The starting design is a nanobody directed at a rhodanese-related sulfurtransferase.

Target sequence: MKSVKEMVDEANAIVDHLPGAEALALHGREDVTFVDLRDIRELKREGRVPGAFHCPRGMLEFWLDPASPYANDVFQKGGTYVFFCAAGWRSALAARTAQEMGLEGVTHIEDGFAGWRDAGGAVETD

Starting nanobody: EVQLVESGGGVVQPGGSLRLSCVASRILVIKNNMAWYRQTPGNQRDWLATILIRGRKLYADSVKGRFTVSRDNAKNTVYLQMNSLRPEDTALYYCRDHDNDYWGQGTLVTVSS

Residues are numbered sequentially along each chain, not by an antibody scheme. All structures and outcomes here are computed predictions, and none has been checked by experiment.

The nanobody sits against a target loop running from Asp16 to Pro19 and the adjoining helix. Its Asn33, in CDR1, hydrogen-bonds to the loop backbone, while Leu52, Ile53, Arg54 and Leu58 of CDR2 rest along the loop. Its Tyr37, Trp47 and Thr50 gather around the target's Glu22, and its Asp61 forms a salt bridge with the target's Arg29. In CDR3, His98 and Asp99 lie beside the target's Glu110. Each variant is compared with the baseline, the best design so far.

## Variant 1: positions 52, 56 and 59

With tyrosine in place of Leu52, lysine in place of Arg56 and phenylalanine in place of Tyr59, the binder's predicted affinity falls. In the baseline, these CDR2 residues respectively rest against the target's Asp16 and Leu18, lie on its Gly105, and bond through the backbone to its Arg29. The variant cannot be placed reliably on the target. A ring may be too bulky at position 52, but no mutation can be singled out. The baseline stands.

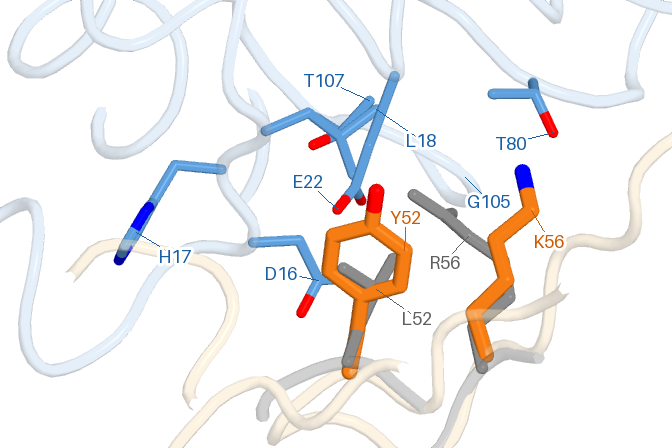
Lys56 and Tyr52 are overlaid on the earlier pose near the target's Asp16, Leu18 and Gly105, with old side chains gray, new ones orange and target residues blue. Only one of the repeated predictions is pictured each time, with dashes for its possible hydrogen bonds; the text counts only contacts that most of the models share.

## Variant 2: position 54

Serine in place of Arg54 is a predicted gain for binding. The CDR2 arginine lies against the target's Asp16 and Gln99 and bonds to Asp16 through its backbone. Serine gives up the packing, keeps the backbone bond and adds a side-chain hydrogen bond to Asp16. A short hydroxyl group seems to serve this carboxylate better than a long, flexible chain. This variant becomes the baseline.

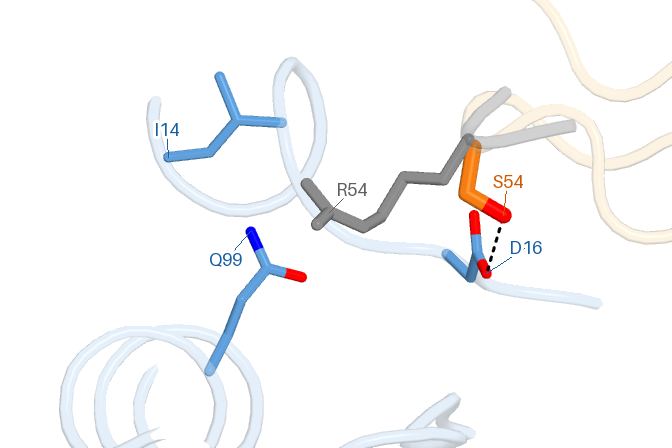
Serine replaces Arg54 beside the target's Ile14, Asp16 and Gln99.

## Variant 3: position 98

If tyrosine is put in place of His98, binding is predicted to be much poorer. The histidine rests on the target's Pro19 and hydrogen-bonds to Glu110, whereas the variant finds no dependable binding position. The larger ring may not fit as the binder now sits. Histidine stays.

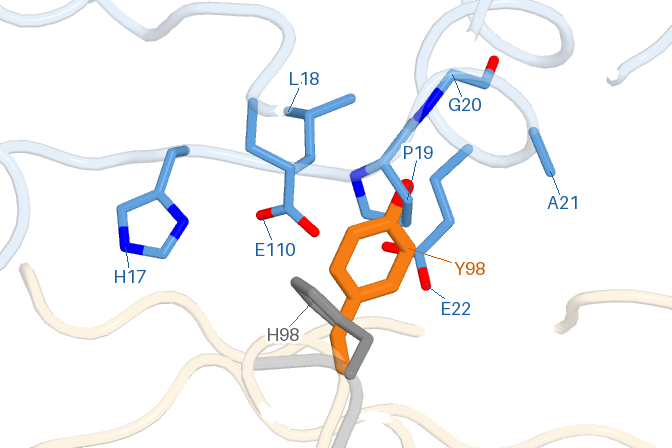
Tyrosine in place of His98 is overlaid on the earlier pose near the target's Pro19, Glu22 and Glu110.

## Variant 4: position 99

The binder is changed by asparagine in place of Asp99, and predicted binding improves. The CDR3 aspartate hydrogen-bonds to the target's His17 but holds a negative charge close to Glu110. Asparagine, similar in shape but neutral, keeps the bond and removes the repulsion, which probably explains the gain. The binder's Tyr37 and His98 also settle against the target's Glu22, with His98 forming a hydrogen bond. The mutation joins Ser54 in the baseline.

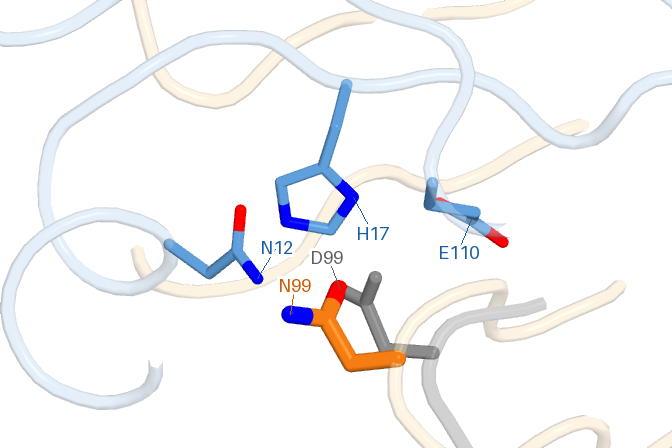
Asparagine replaces Asp99 near the target's Asn12, His17 and Glu110.

## Variant 5: positions 33, 56 and 96

Applied to the baseline, histidine in place of Asn33, lysine in place of Arg56 and tyrosine in place of Arg96 disfavor predicted binding. His33 keeps asparagine's interactions with the target's His17 and extends to Val15 and Asp16. Arg56, however, now has a salt bridge to the target's Asp16, contact with Gly105 and a hydrogen bond to the Val106 backbone, and lysine trades all of these for Thr80. In CDR3, Tyr96 loses arginine's light contact with the target's Pro19. The lost salt bridge is a plausible cost, though it is not isolated. The baseline is unchanged.

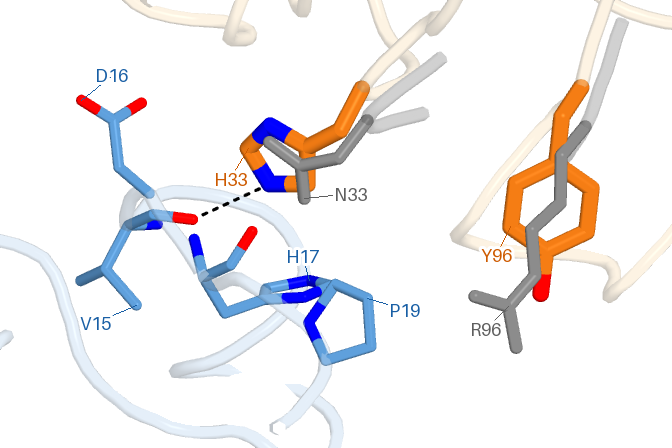
Histidine replaces Asn33 and tyrosine replaces Arg96 near the target's Val15, Asp16, His17 and Pro19.

## Variant 6: position 53

Swap in serine in place of Ile53 and the nanobody is predicted to be a much weaker binder. The isoleucine only brushes the target's Asn12, Ala13, Val15 and Asp16, yet without it the complex has no well-defined arrangement. Such light contacts do not explain so large a loss. Isoleucine stays.

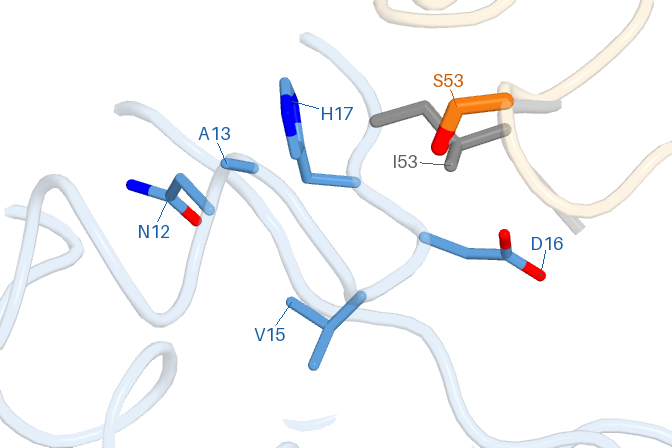
Serine in place of Ile53 is overlaid on the earlier pose near the target's Asn12, Ala13, Val15 and Asp16.

## Variant 7: position 98

With tyrosine in place of His98, now alongside Asn99, predicted affinity drops sharply. In this baseline, histidine lies against the target's Pro19 and Glu22 and hydrogen-bonds to Glu22. The variant again cannot be positioned with confidence, so removing the neighboring charge is not enough to accommodate tyrosine. The baseline stands.

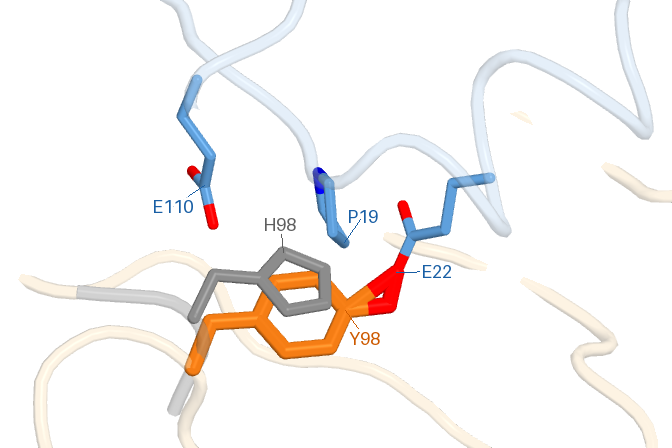
Tyrosine replaces His98 near the target's Pro19, Glu22 and Glu110.

## Variant 8: positions 33, 56 and 98

Proline in place of Asn33, tyrosine in place of Arg56 and asparagine in place of His98 are together a large predicted loss for binding. Pro33 still touches the target's His17 but cannot donate a hydrogen bond. Tyr56 loses the salt bridge to Asp16 and only grazes the target around Leu26 and Thr80. Asn98 keeps the bond to Glu22 but not the ring's packing. The binder's Tyr37 and Leu58 also lose packing contacts, so the cost may be shared widely. None of the mutations is kept.

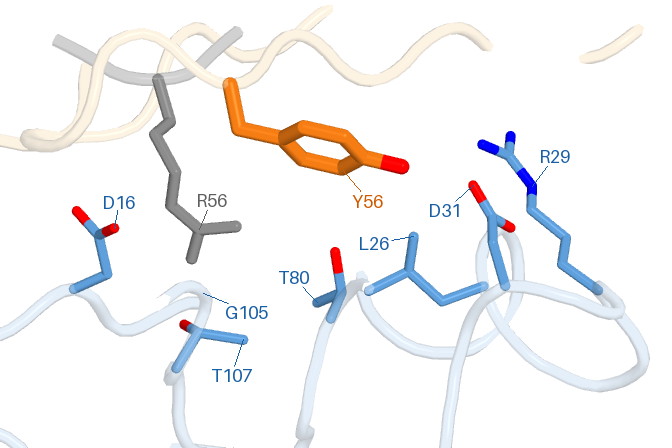
Tyrosine replaces Arg56 among the target's Asp16, Leu26, Arg29, Asp31 and Thr80.

## Variant 9: position 96

If serine is put in place of Arg96, binding is expected to be far poorer. The arginine makes only glancing contact with the target's Pro19, but the variant has no reliable placement. The contacts do not account for this; arginine may support CDR3 or offset the negative charge of this acidic target. It stays in the baseline.

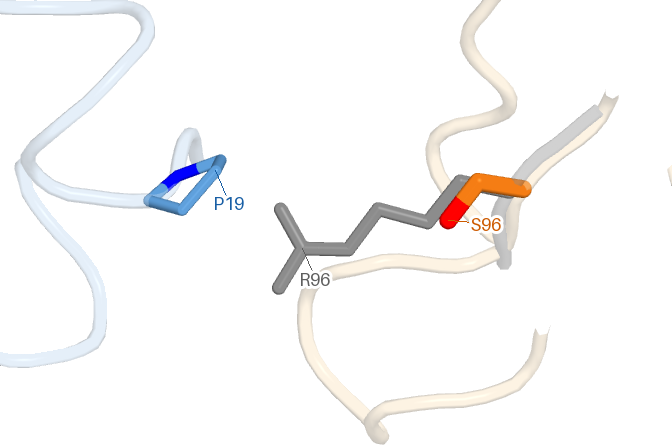
Serine in place of Arg96 is overlaid on the earlier pose near the target's Pro19.

## Variant 10: positions 54, 56 and 96

The binder is changed by leucine in place of Ser54, lysine in place of Arg56 and leucine in place of Arg96. What follows is a severe predicted impairment, with no clear binding arrangement. In the baseline, Ser54 and Arg56 both engage the target's Asp16, and leucine cannot supply serine's side-chain hydrogen bond. The Arg96 charge goes too, so the cause cannot be assigned. The baseline is retained.

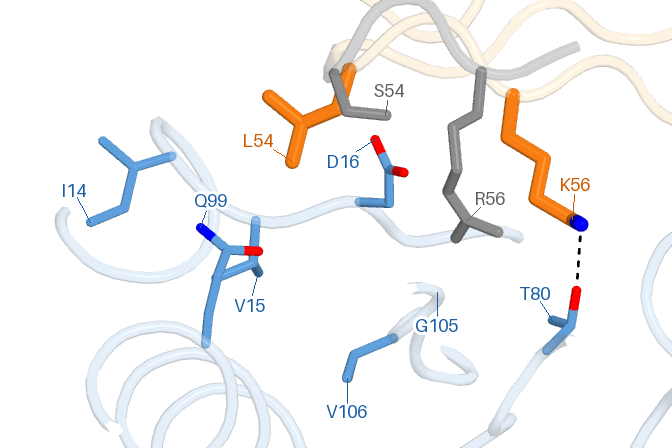
Lysine replaces Arg56 and leucine replaces Ser54 near the target's Asp16, Gln99, Gly105 and Val106.

## Variant 11: position 33

Applied to the baseline, arginine in place of Asn33 strongly disfavors predicted binding. Asparagine touches and hydrogen-bonds to the target's His17, while the arginine variant has no trustworthy fit. Despite the acidic residues nearby, a long charged chain is probably hard to house so close to the loop. Asparagine stays.

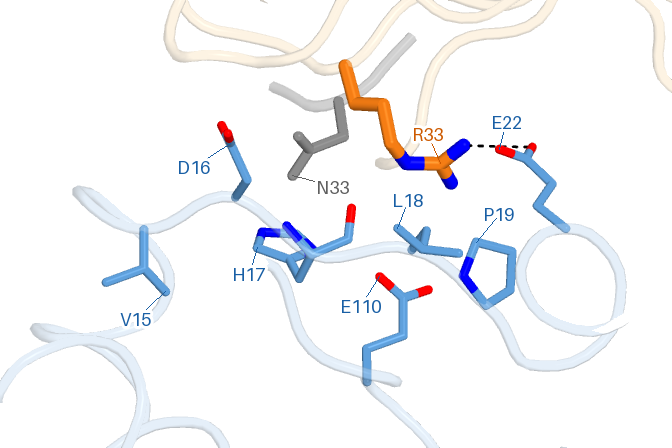
Arginine replaces Asn33 near the target's Asp16, His17 and Glu22.

## Variant 12: positions 33, 53 and 98

Swap in threonine in place of Asn33, serine in place of Ile53 and tyrosine in place of His98, and the nanobody is predicted to be a much stronger binder. It shifts on the target. Thr33 hydrogen-bonds to the target's Asp16 and the His17 backbone. Ser53 replaces isoleucine's light contacts with backbone and side-chain bonds to Asp16. Tyr98 keeps histidine's contacts with Pro19 and Glu22, spreads over His17 and Leu18, and bonds to His17 through its own backbone.

Elsewhere, the binder's Leu52 gains contact with the target's Thr107, and Arg56 moves against Leu26, near the like charge of Arg29. Ser54 loses its backbone bond to Asp16, and Tyr37 and Trp47 give up some packing on the helix.

Ser53 and Tyr98 each lower predicted binding alone, so their value depends on context, probably on the shifted position. Thr33 is not tested alone, and the credit belongs to the combination. All three enter the baseline.

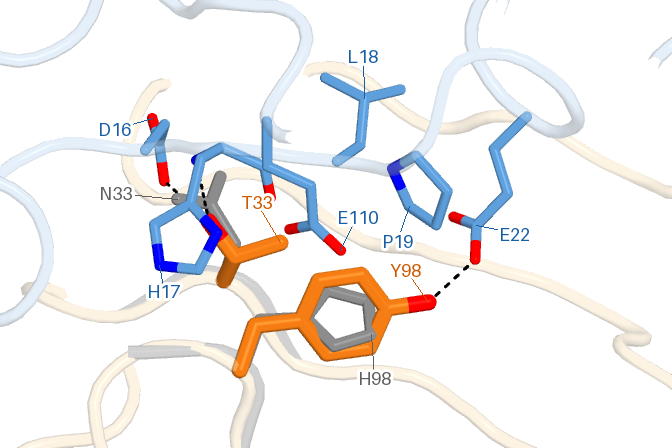
Tyrosine replaces His98 and threonine replaces Asn33 near the target's Asp16, His17, Pro19 and Glu22, with the old binder overlaid on the new pose.

## Variant 13: positions 52, 54 and 98

With isoleucine in place of Leu52, proline in place of Ser54 and glutamate in place of Tyr98, predicted affinity falls steeply. In the baseline, Leu52 lies against the target's Asp16 and Thr107, Ser54 skims Asp16 and Gly105, and Tyr98 covers the loop and Glu22. The variant cannot be placed reliably. The CDR2 mutations could distort that loop, and glutamate could repel Glu22, but this variant cannot separate the effects. The baseline stands.

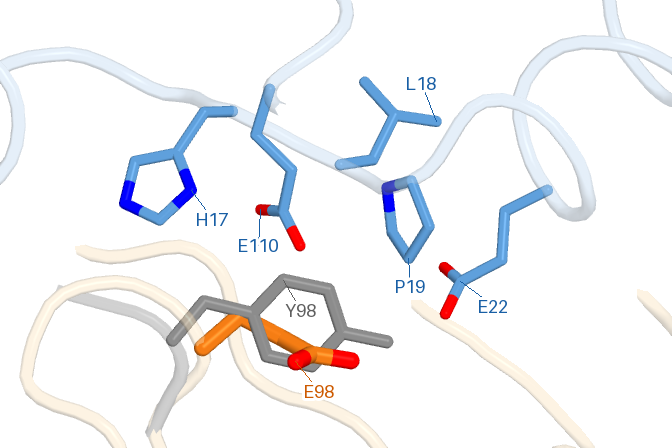
Glutamate in place of Tyr98 is overlaid on the earlier pose near the target's His17, Pro19, Glu22 and Glu110.

## Variant 14: position 58

Proline in place of Leu58 is a large predicted loss for binding. The CDR2 leucine lies along the target's helix at Glu22, Ala25 and Leu26, and the variant has no dependable pose. Proline probably removes that nonpolar packing and may also disturb the binder's strand. Leucine stays.

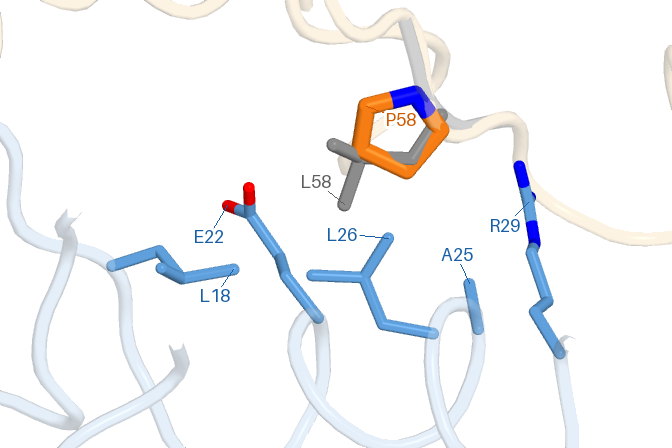
Proline in place of Leu58 is overlaid on the earlier pose near the target's Glu22, Ala25 and Leu26.

## Variant 15: position 98

If glutamate alone is put in place of Tyr98, binding is predicted to be far poorer, with no well-defined complex. The ring that covers the target's His17, Leu18 and Pro19 is gone, and a hydrogen-bond donor to Glu22 becomes a like charge. This mutation could by itself account for the result of variant 13. Tyrosine stays.

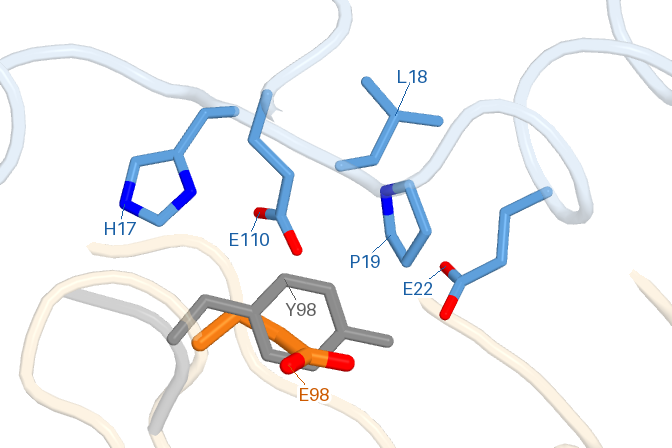
Glutamate in place of Tyr98 is overlaid on the earlier pose beside the target's His17, Leu18, Pro19 and Glu22.

## Variant 16: position 53

The binder is changed by methionine in place of Ser53, and predicted binding is greatly impaired. Serine bonds to the target's Asp16 through both backbone and hydroxyl, whereas the variant finds no convincing position. Methionine has no hydroxyl and may be too large now that this residue sits close to Asp16. Serine stays.

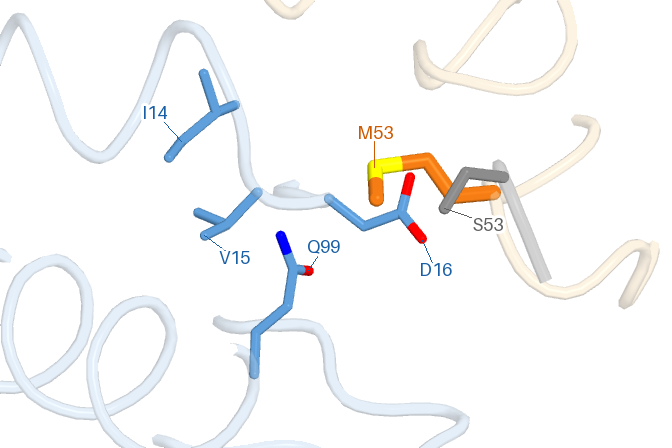
Methionine in place of Ser53 is overlaid on the earlier pose near the target's Ile14, Val15 and Asp16.

## Variant 17: position 98

Applied to the baseline, asparagine in place of Tyr98 strongly disfavors predicted binding. Asparagine still hydrogen-bonds to the target's His17 and Glu22, and the binder's Arg96 gains a salt bridge to Glu110. The ring's packing disappears, however, and the binder's Trp47, Leu52 and Arg56 lose interactions with Glu22, Thr107 and Leu26, respectively. Hydrogen bonds apparently cannot make up for the aromatic surface. The baseline stands.

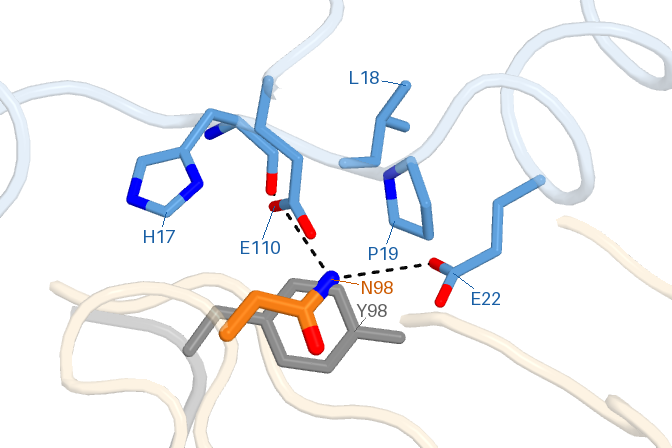
Asparagine replaces Tyr98 near the target's His17, Leu18, Pro19 and Glu22.

## What this target wants

The best design is variant 12, which differs from the start by Thr33, Ser53, Ser54, Tyr98 and Asn99. It is predicted to bind far better than the starting nanobody, and its interface is modelled with confidence.

Final nanobody: EVQLVESGGGVVQPGGSLRLSCVASRILVIKNTMAWYRQTPGNQRDWLATILSSGRKLYADSVKGRFTVSRDNAKNTVYLQMNSLRPEDTALYYCRDYNNDYWGQGTLVTVSS

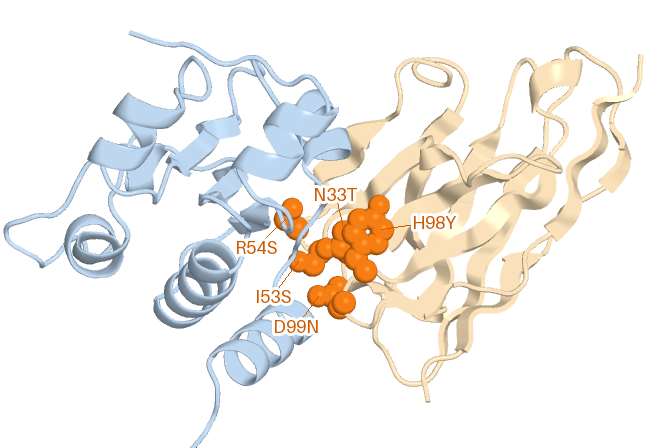
The final complex shows the target in pale blue, the binder in pale orange and the side chains that differ from the start as orange spheres.

The predictions favor a binder that grips the target's Asp16–Pro19 loop and Glu22 together. Small hydroxyl side chains at binder positions 33 and 53 engage Asp16, while tyrosine at 98 covers the loop and bonds to Glu22. These three are favored as a set. The binder's Tyr37, Trp47 and Thr50 also hydrogen-bond to Glu22, and leucines at 52 and 58 supply packing at Thr107 and along the helix.

Around this core, the predictions favor serine over arginine at 54 and neutral asparagine at 99, which finally bonds to the backbone of the target's Asn12 and Val15. They also support keeping Arg96, for reasons the contacts leave unclear. Arg56 ends up paired with the target's Asp31 and Thr80, though it is never changed alone. The choices to avoid, on these predictions, are negative charge at 98 or 99, loss of the ring at 98, arginine at 33, methionine at 53 and proline at 58.